# Antibody substitutions against PTS glucose transporter subunit IIB

The target is PTS glucose transporter subunit IIB from *Mycoplasmopsis pullorum*.

Target sequence: MLLKDKIKMIFLTIITFGLIWIKWTKMKNSNLENSFYVANKLPFKMEQFYAIIPKESILSISNTHIRTNITVADASKVAIEELQKLKNVTGVVVMSNKISLVLNEYAPVLAQELLKQKGENNV

Starting antibody Fv, numbered sequentially along each chain: VH: QVQLQESGPELVKPGASVKISCKASGYTFTNYYMSWVKQSNGKSLEWIGIIDPYFGDTNYNQKFKGKATLTVDQASSTAYMQLNSLTSEDSAVYYCVREFLSSKSPSYWGQGTTLTVSS VL: DIVLTQSPSSIYASLGERVTLTCKASQDIKSNVNWFQQKPGKSPKTLIYRTSNLADGVPSRFSGGGSGQDYSLTISSLEFEDIGIYYCLQYYKEPLTFGGGTRLEIK

Co-folded model of the target and the binder:
């Protein structure tokens, strides 16, 4: 189980002793209050993202629990291979002008960030 | 273990329609796109189209627009392809394929459905 | 449509031999190439995704490479189980297109 995001919280404590990570206790179950619904930060900078898909090219945004969908005016102008290189992007599928990024627990986070910045541009 | 189980072989007359099913198991059906592929003469592969099982939206190869219709039933984790106005040129093996475009995960293929269109 | 031309169309090779298959695209496809193996009587199986990445469970004797319009699949030492047809696929632009396949046989 490779969880790079845990390093910034407990890196020295984990190195010295095998502690059970407290967050896993919240994954017990029934609804699976997935702690990942609260992931606060993306595993890449939004600057990197917008260098691949400019803000101005984004027409709409949606997500599932594991995918972020971004509709653009012309997907053939997007460097799909650069999206595939973004950290924690485990798949990229293009359907017409809808670009689908598989980001697992980060998918709602990216969608929320994209919607937030789209609203800020309108105001 | 990911499995895609397609419906059995079909022998149909020209002008008819057929609906091929693809039941998925071993993964969350709505998390991955489903593509359909035609294999003619045991060799030639053609992409028919793709469906998002979560939202239901589709995209088709222009060659197959009007010929093929892709749908899903989320409740049964089953994808469907309907082929209309069949001719002998539609005789082929048809595969459902889970997400074969992933940069980090392999495609999974059904076992194939043989369609024979004969008078 | 982007045309993928695979060559040779057939290969007859001995066990242990190095085998290279090629896939040429009609335009730059920016490394958006997958390779599939179809063994006799079976459905296709992914070997290589995005030009050079081995899919899980694929033996290390398989490798992929190339860029631009020119891509290749190499089997470093042919084994009996490698008999079948090999396809490349481009996913750079719709419609997605396959190469015509290369049939691999043992002498």
């Amino acid at each position: 189980m490779l969880l790079k995001d845990k390093i910034k919280m407990i890196f020295l404590t984990i190195i010295t002793f095998g502690l059970i990570w407290i967050k896993w206790t919240k994954m017990k179950n029934s609804n699976l209050e997935n702690s990942f619904y609260v992931a606060n930060k993306l595993p890449f900078k939004m600057e990197q993202f917008y260098a691949i898909i400019p803000k101005e090219s984004i027409l709409s945004i949606s997500n599932t629990h594991i995918r972020t969908n971004i509709t653009v005016a012309d997907a053939s102008k997007v460097a799909i291979e650069e999206l595939q290189k973004l950290k924690n992007v485990t798949g990229v599928v293009v359907m017409s002008n809808k670009i689908s990024l598989v980001l697992n627990e980060y998918a709602p986070v990216l969608a929320q960030e994209l919607l937030k910045q789209k609203g800020e541009n309108n105001v | 273990q990911v499995q895609l189980q397609e419906s059995g072989p079909e022998l149909v007359k020209p002008g008819a329609s057929v609906k091929i099913s693809c039941k998925a198991s071993g993964y969350t059906f709505t998390n991955y796109y489903m593509s359909w592929v035609k294999q003619s003469n045991g060799k030639s592969l053609e992409w028919i189209g793709i469906i998002d099982p979560y939202f239901g939206d589709t995209n088709y190869n222009q060659k197959f627009k009007g010929k093929a219709t892709l749908t899903v039933d989320q409740a049964s984790s089953t994808a469907y392809m309907q082929l209309n106005s069949l001719t002998s040129e539609d005789s082929a093996v048809y595969y459902c394929v889970r997400e074969f475009l992933s940069s980090k995960s392999p495609s999974y293929w059904g076992q194939g459905t043989t369609l024979t269109v004969s008078s | 449509d982007i045309v993928l031309t695979q060559s040779p169309s057939s290969i007859y090779a001995s066990l242990g031999e190095r085998v290279t298959l090629t896939c040429k695209a009609s335009q730059d496809i920016k490394s958006n190439v997958n390779w599939f193996q179809q063994k006799p009587g079976k459905s296709p199986k992914t070997l290589i995704y995005r030009t050079s990445n081995l899919a899980d469970g694929v033996p290390s004797r398989f490798s992929g490479g190339g860029s631009g319009q020119d891509y290749s699949l190499t089997i470093s030492s042919l084994e009996f189980e490698d008999i079948g047809i090999y396809y490349c696929l481009q996913y750079y632009k719709e419609p997605l297109t396959f190469g015509g396949g290369t049939r691999l046989e043992i002498k």

All structures and binding effects here are computed predictions that experiments would have to confirm.

## 1. Heavy-chain I50V

Would I50V in CDR-H2 be a step backward for this binder?

Result: Yes, predicted binding worsens, so the starting design remains the incumbent. Heavy-chain Ile50 rests against target Met95. Valine is one carbon shorter and may fill that space less well, but the variant has no reliable model to confirm this.

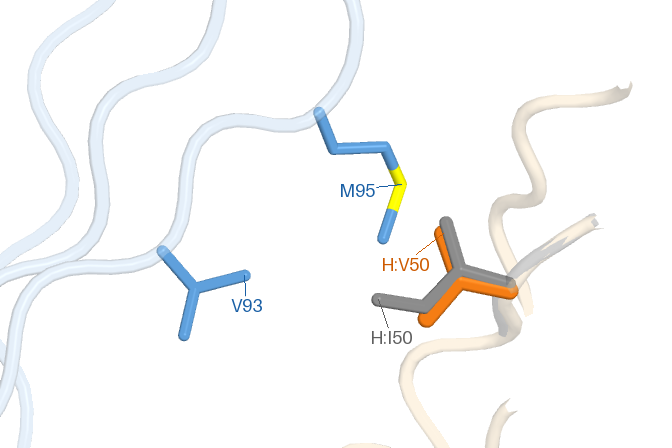
Heavy-chain I50V, with the old side chain gray, the new one orange, and target Val93 and Met95 blue. Dashes in these pictures mark polar contacts in a single prediction; the text goes by what most predictions agree on, which may be fewer bonds.

## 2. Heavy-chain F55H

Would the CDR-H2 variant F55H bind better or worse than the incumbent?

Result: Worse, by prediction, and it is dropped. Heavy-chain Phe55 only grazes target Ser62, Asn63, Thr64, Asn69 and Lys98. The histidine variant cannot be placed with confidence, and such light contacts do not explain the loss.

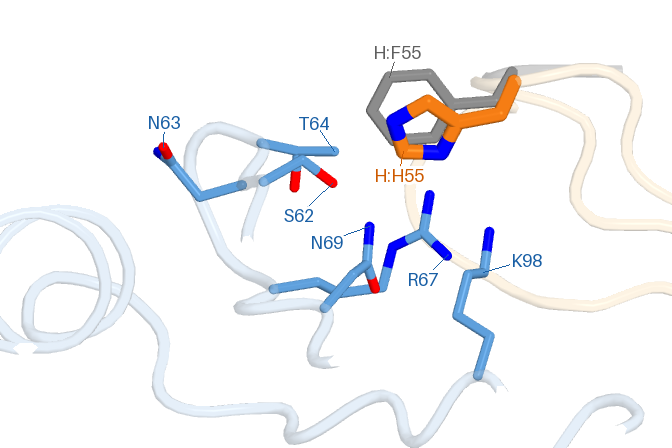
Heavy-chain F55H near target Ser62, Asn63, Thr64, Asn69 and Lys98.

## 3. Heavy-chain L101Q and light-chain Y91V

Is pairing L101Q in CDR-H3 with Y91V in CDR-L3 harmful or helpful?

Result: Helpful, the prediction suggests, and this variant becomes the incumbent. Heavy-chain Gln101 lies against target Val93 as leucine did, while light-chain Val91 gives up tyrosine's faint contact with target Gln84. Hydrogen bonds disappear between heavy-chain Tyr33 and target Ser100, and between light-chain Arg50 and target Gln84. The contacts do not account for the gain, and neither substitution can be credited alone.

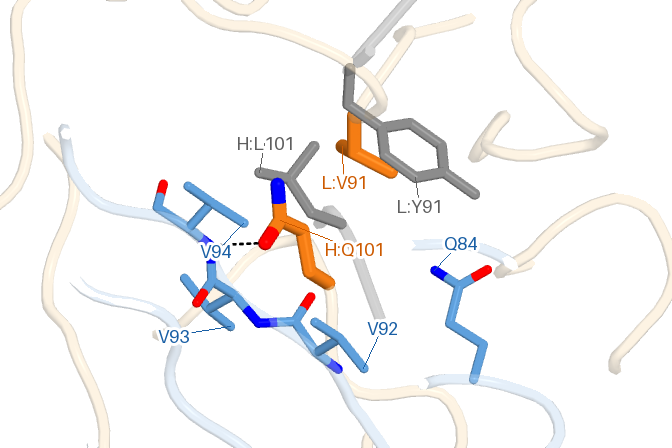
Heavy-chain L101Q and light-chain Y91V with target Gln84 and Val93.

## 4. Heavy-chain D57W and light-chain E94M

What is the expected effect of D57W in CDR-H2 with E94M in CDR-L3?

Result: They are expected to diminish binding greatly, so the incumbent stays. Heavy-chain Asp57 touches target Met95 and forms a salt bridge with target Lys98, while light-chain Glu94 hydrogen-bonds to the backbone of target Ser96. No dependable pose emerges, but hydrophobic replacements probably forfeit these polar interactions.

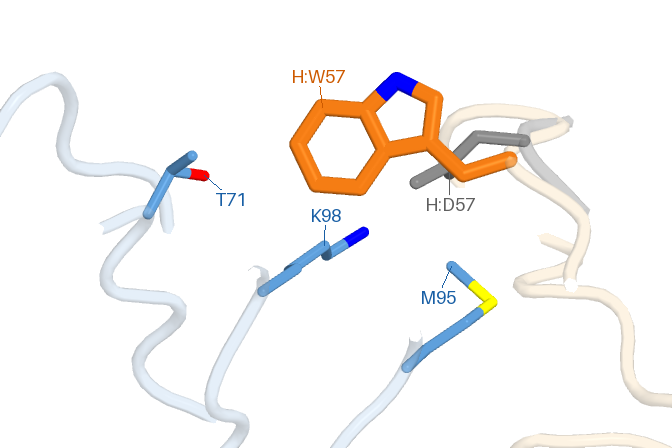
Heavy-chain D57W beside target Met95 and Lys98.

## 5. Heavy-chain Y54R

Is binding enhanced by Y54R in CDR-H2?

Result: No, predicted binding is sharply diminished, and the variant is discarded. Heavy-chain Tyr54 leans on target Thr64. Arginine's placement is uncertain, but it removes the aromatic ring and may be repelled by nearby target Arg67.

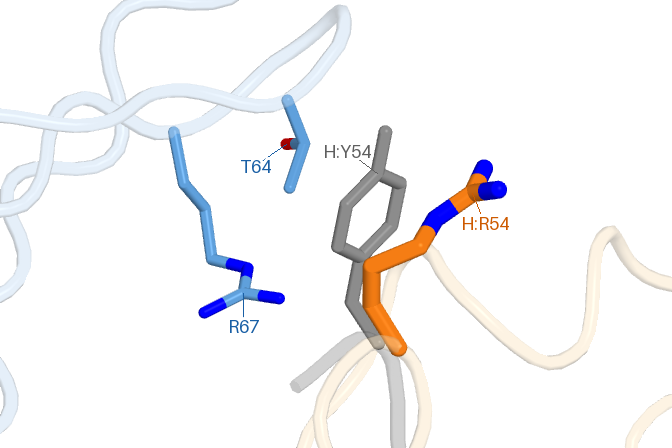
Heavy-chain Y54R near target Thr64 and Arg67.

## 6. Heavy-chain Y33F

What does Y33F in CDR-H1 do to affinity?

Result: It raises predicted affinity substantially, giving a new incumbent. Heavy-chain Phe33 keeps tyrosine's contacts with target Val93, Met95 and Ser100 and adds target Arg67. Heavy-chain Glu99 now meets target Val93, and light-chain Tyr92 meets target Ile80.

Tyrosine had already lost its hydrogen bond to target Ser100 in variant 3. Burying a hydroxyl without a partner is costly, so removing it plausibly suits this largely hydrophobic patch.

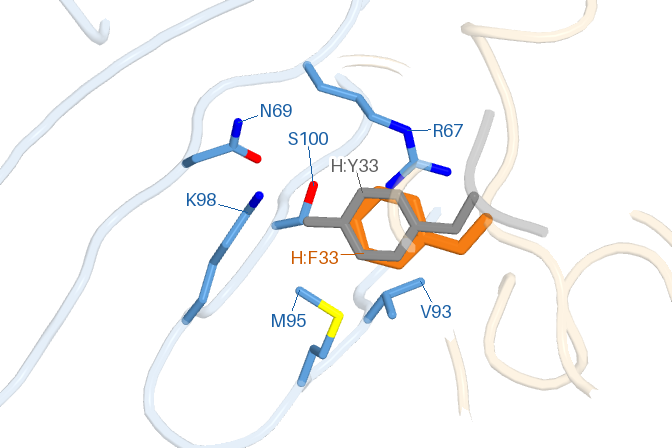
Heavy-chain Y33F among target Arg67, Val93, Met95 and Ser100.

## 7. Heavy-chain I50M and D57E

Would I50M and D57E, both in CDR-H2, be a step backward?

Result: Yes, modelled binding worsens, and neither is kept. Heavy-chain Met50 reaches target Val93 as well as Met95. Heavy-chain Glu57 retains the salt bridge to target Lys98 but leaves Met95, which heavy-chain Asn59 now touches. The more flexible side chains may fit less snugly, although the contacts give no clear cause.

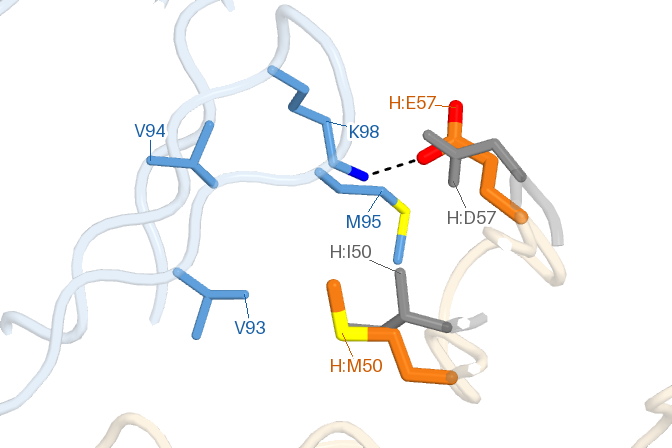
Heavy-chain I50M and D57E with target Val93, Met95 and Lys98.

## 8. Heavy-chain T58D and light-chain K30F

Would T58D in CDR-H2 with K30F in CDR-L1 bind better or worse than the incumbent?

Result: Better, as computed, and both are carried forward. Heavy-chain position 58 only brushes target Met95 before and after. Light-chain Phe30 sits against target Glu81 as lysine did, and light-chain Tyr92 now joins it, while heavy-chain Glu99 parts from target Val93. Aromatic packing around Glu81 may help, but this variant cannot separate the two substitutions.

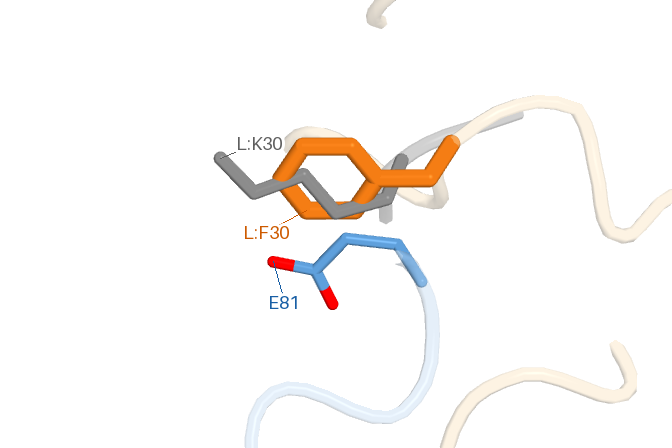
Light-chain K30F beside target Glu81.

## 9. Heavy-chain E99V and S103Y

Is the CDR-H3 pair E99V and S103Y harmful or helpful?

Result: Harmful, the prediction suggests, so the incumbent holds. Heavy-chain Val99 loses glutamate's salt bridge to target Arg67. Heavy-chain Tyr103 keeps the backbone hydrogen bond with target Thr90 but trades serine's side-chain bond for packing.

Target Arg67 finds new partners in heavy-chain Thr30 and Asp52, while the light chain loses packing at target Glu81 and Gln84. The new contacts apparently fail to repay the losses.

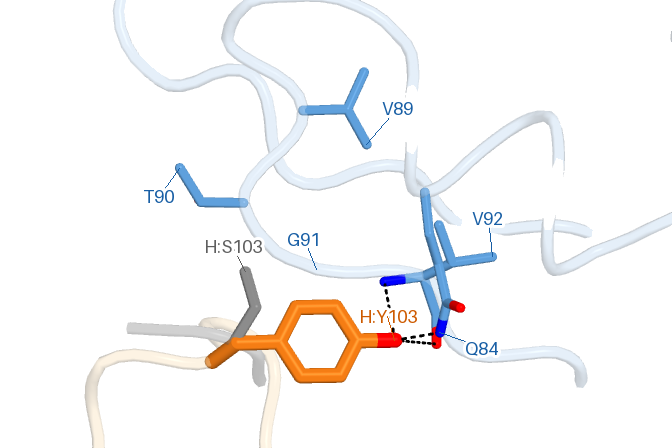
Heavy-chain S103Y near target Val89, Thr90 and Gly91.

## 10. Light-chain F30K and E94Q

What effect is expected from F30K in CDR-L1 with E94Q in CDR-L3?

Result: Binding is expected to diminish greatly, and the pair is rejected. Light-chain Lys30 adds a salt bridge to target Glu81, but light-chain Tyr92 stops packing there. Light-chain Gln94 hydrogen-bonds to the target backbone at Val94 instead of Ser96, and heavy-chain Glu99 regains target Val93. Either substitution, or both, could be responsible.

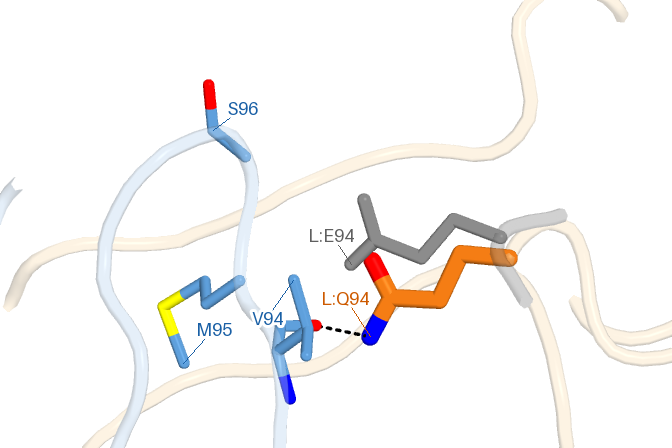
Light-chain E94Q alongside target Val94, Met95 and Ser96.

## 11. Heavy-chain S102Y and light-chain N32T

Is binding enhanced by S102Y in CDR-H3 with N32T in CDR-L1?

Result: No, it is predicted to diminish, leaving the incumbent in place. Heavy-chain Ser102 skims target Thr90 and Gly91, whereas tyrosine presses against target Ile80, Gln84 and Val92. However, light-chain Thr32 loses asparagine's hydrogen bond to target Gln84. Heavy-chain Ser103 also loses its backbone pairing with target Thr90, and light-chain Tyr92 releases target Glu81. The lost hydrogen bonds may outweigh the added packing.

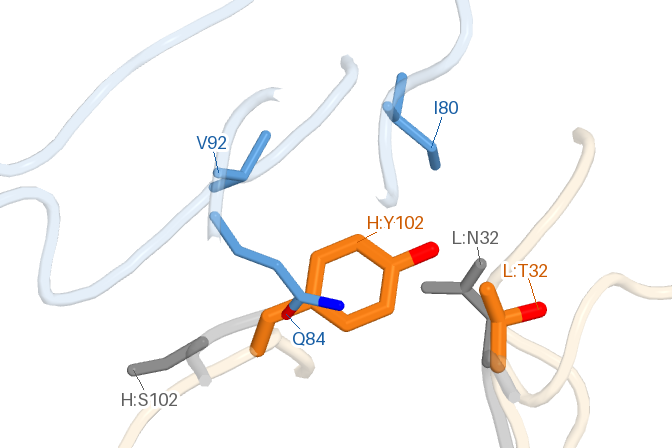
Heavy-chain S102Y and light-chain N32T with target Ile80, Gln84 and Val92.

## 12. Light-chain F30R

What does F30R in CDR-L1 do to affinity?

Result: It reduces predicted affinity, so phenylalanine stays. Light-chain Arg30 keeps contact with target Glu81 and adds a salt bridge, but light-chain Tyr92 loses its hydrogen bond and packing there. New heavy-chain contacts, Tyr32 with target Ile66 and Glu99 with target Val93, seem not to compensate. As with lysine in variant 10, a complementary charge may come at the expense of a better aromatic arrangement.

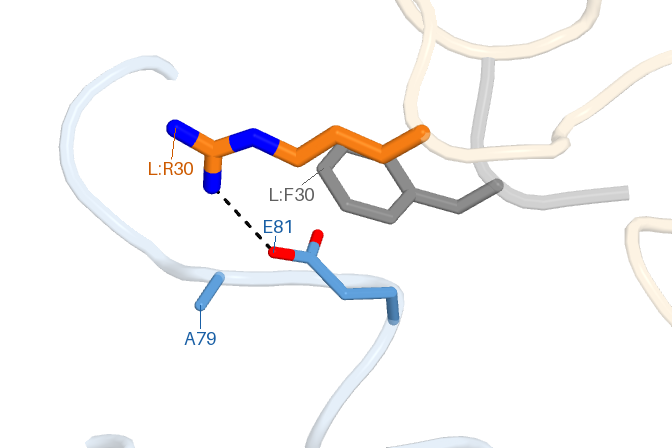
Light-chain F30R near target Ala79 and Glu81.

## 13. Heavy-chain F33E and N59Q

Would F33E in CDR-H1 with N59Q in CDR-H2 be a step backward?

Result: Yes, computed binding worsens severely, and both are dropped. Heavy-chain Phe33 nestles among target Arg67, Val93, Met95 and Ser100, while heavy-chain Asn59 touches target Met95 and Ser96. Replacing a ring with a charge on this patch is a likely cause, but there is no trustworthy pose, and N59Q may contribute.

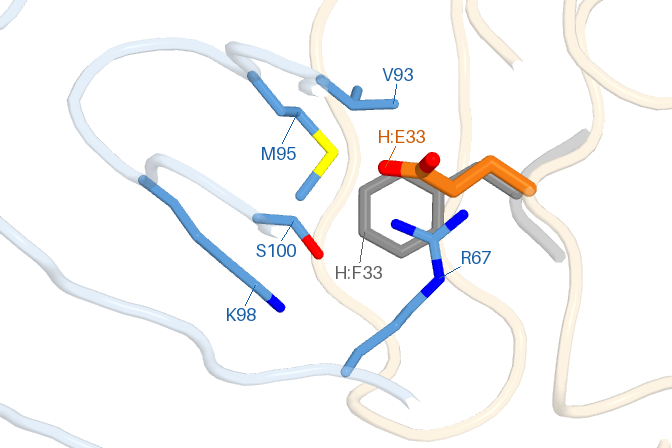
Heavy-chain F33E among target Arg67, Val93, Met95 and Ser100.

## 14. Heavy-chain Y54D and E99D

Would Y54D in CDR-H2 with E99D in CDR-H3 bind better or worse than the incumbent?

Result: Far worse, by prediction, so the incumbent stands. Heavy-chain Asp54 still touches target Thr64, though without a ring. Heavy-chain Asp99 keeps its charge but loses the salt bridge to target Arg67, probably because it is too short. Light-chain Glu94 also loses its hydrogen bond to target Ser96. Each substitution's share is unknown.

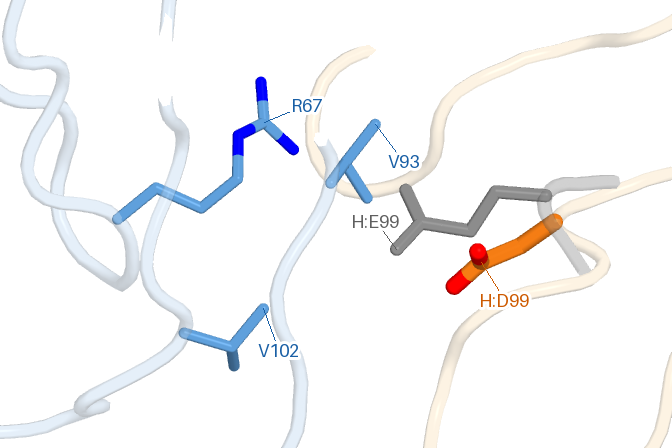
Heavy-chain E99D near target Arg67, Val93 and Val102.

## 15. Heavy-chain D52L and S103H

Is combining D52L in CDR-H2 with S103H in CDR-H3 harmful or helpful?

Result: Very harmful, as modelled, and neither is adopted. Heavy-chain Leu52 loses aspartate's salt bridge to target Lys98. Heavy-chain His103 loses serine's hydrogen bonds to target Thr90 and merely grazes target Val78. The antibody shifts, shedding contacts at target Glu81, Gln84 and Ser96, which suggests that one or both original residues help position it.

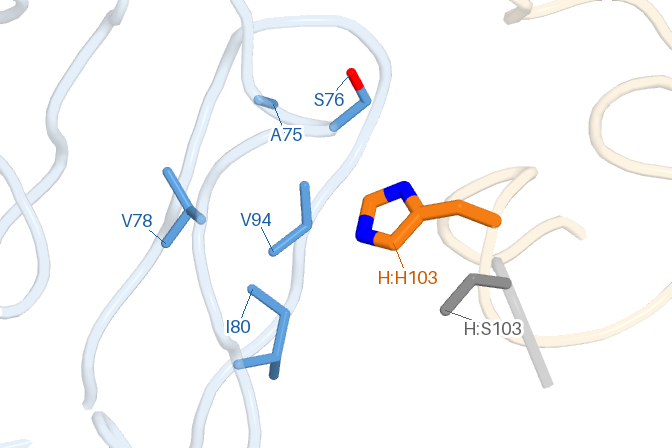
Heavy-chain S103H with target Ser76, Val78 and Ile80.

## The final design

The best design is variant 8, predicted to bind far better than the start, with a confidently modelled interface. It carries heavy-chain Y33F, T58D and L101Q, and light-chain K30F and Y91V.

Final sequence: VH: QVQLQESGPELVKPGASVKISCKASGYTFTNYFMSWVKQSNGKSLEWIGIIDPYFGDDNYNQKFKGKATLTVDQASSTAYMQLNSLTSEDSAVYYCVREFQSSKSPSYWGQGTTLTVSS VL: DIVLTQSPSSIYASLGERVTLTCKASQDIFSNVNWFQQKPGKSPKTLIYRTSNLADGVPSRFSGGGSGQDYSLTISSLEFEDIGIYYCLQVYKEPLTFGGGTRLEIK

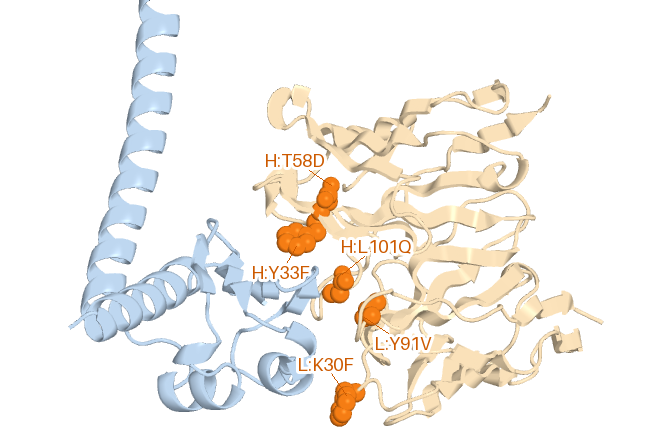
The final complex, with the target pale blue, the binder pale orange, and substituted side chains as orange spheres.

## What this target wants

On the target's strands, the predictions favor hydrophobic packing: heavy-chain Phe33 over target Val93 and Met95, and heavy-chain Ile50 against Met95. Around this patch they favor acids of suitable reach, with heavy-chain Asp52 and Asp57 at target Lys98 and heavy-chain Glu99 at target Arg67. Heavy-chain Tyr54 and Phe55 supply rings beside target Thr64 and Ser62.

At the helix, they favor aromatic light-chain Phe30 and Tyr92 against target Glu81, with light-chain Asn32 and Arg50 hydrogen-bonding to target Gln84. Heavy-chain Ser103 and light-chain Glu94 provide polar partners for the target backbone at Thr90 and Ser96.

The predictions disfavor valine at heavy-chain position 50, histidine at heavy-chain 55, and arginine at heavy-chain 54 or light-chain 30. Paired substitutions argue, less directly, against placing a charge at heavy-chain 33, removing or resizing the acids, and trading hydrogen bonds for bulk in CDR-H3.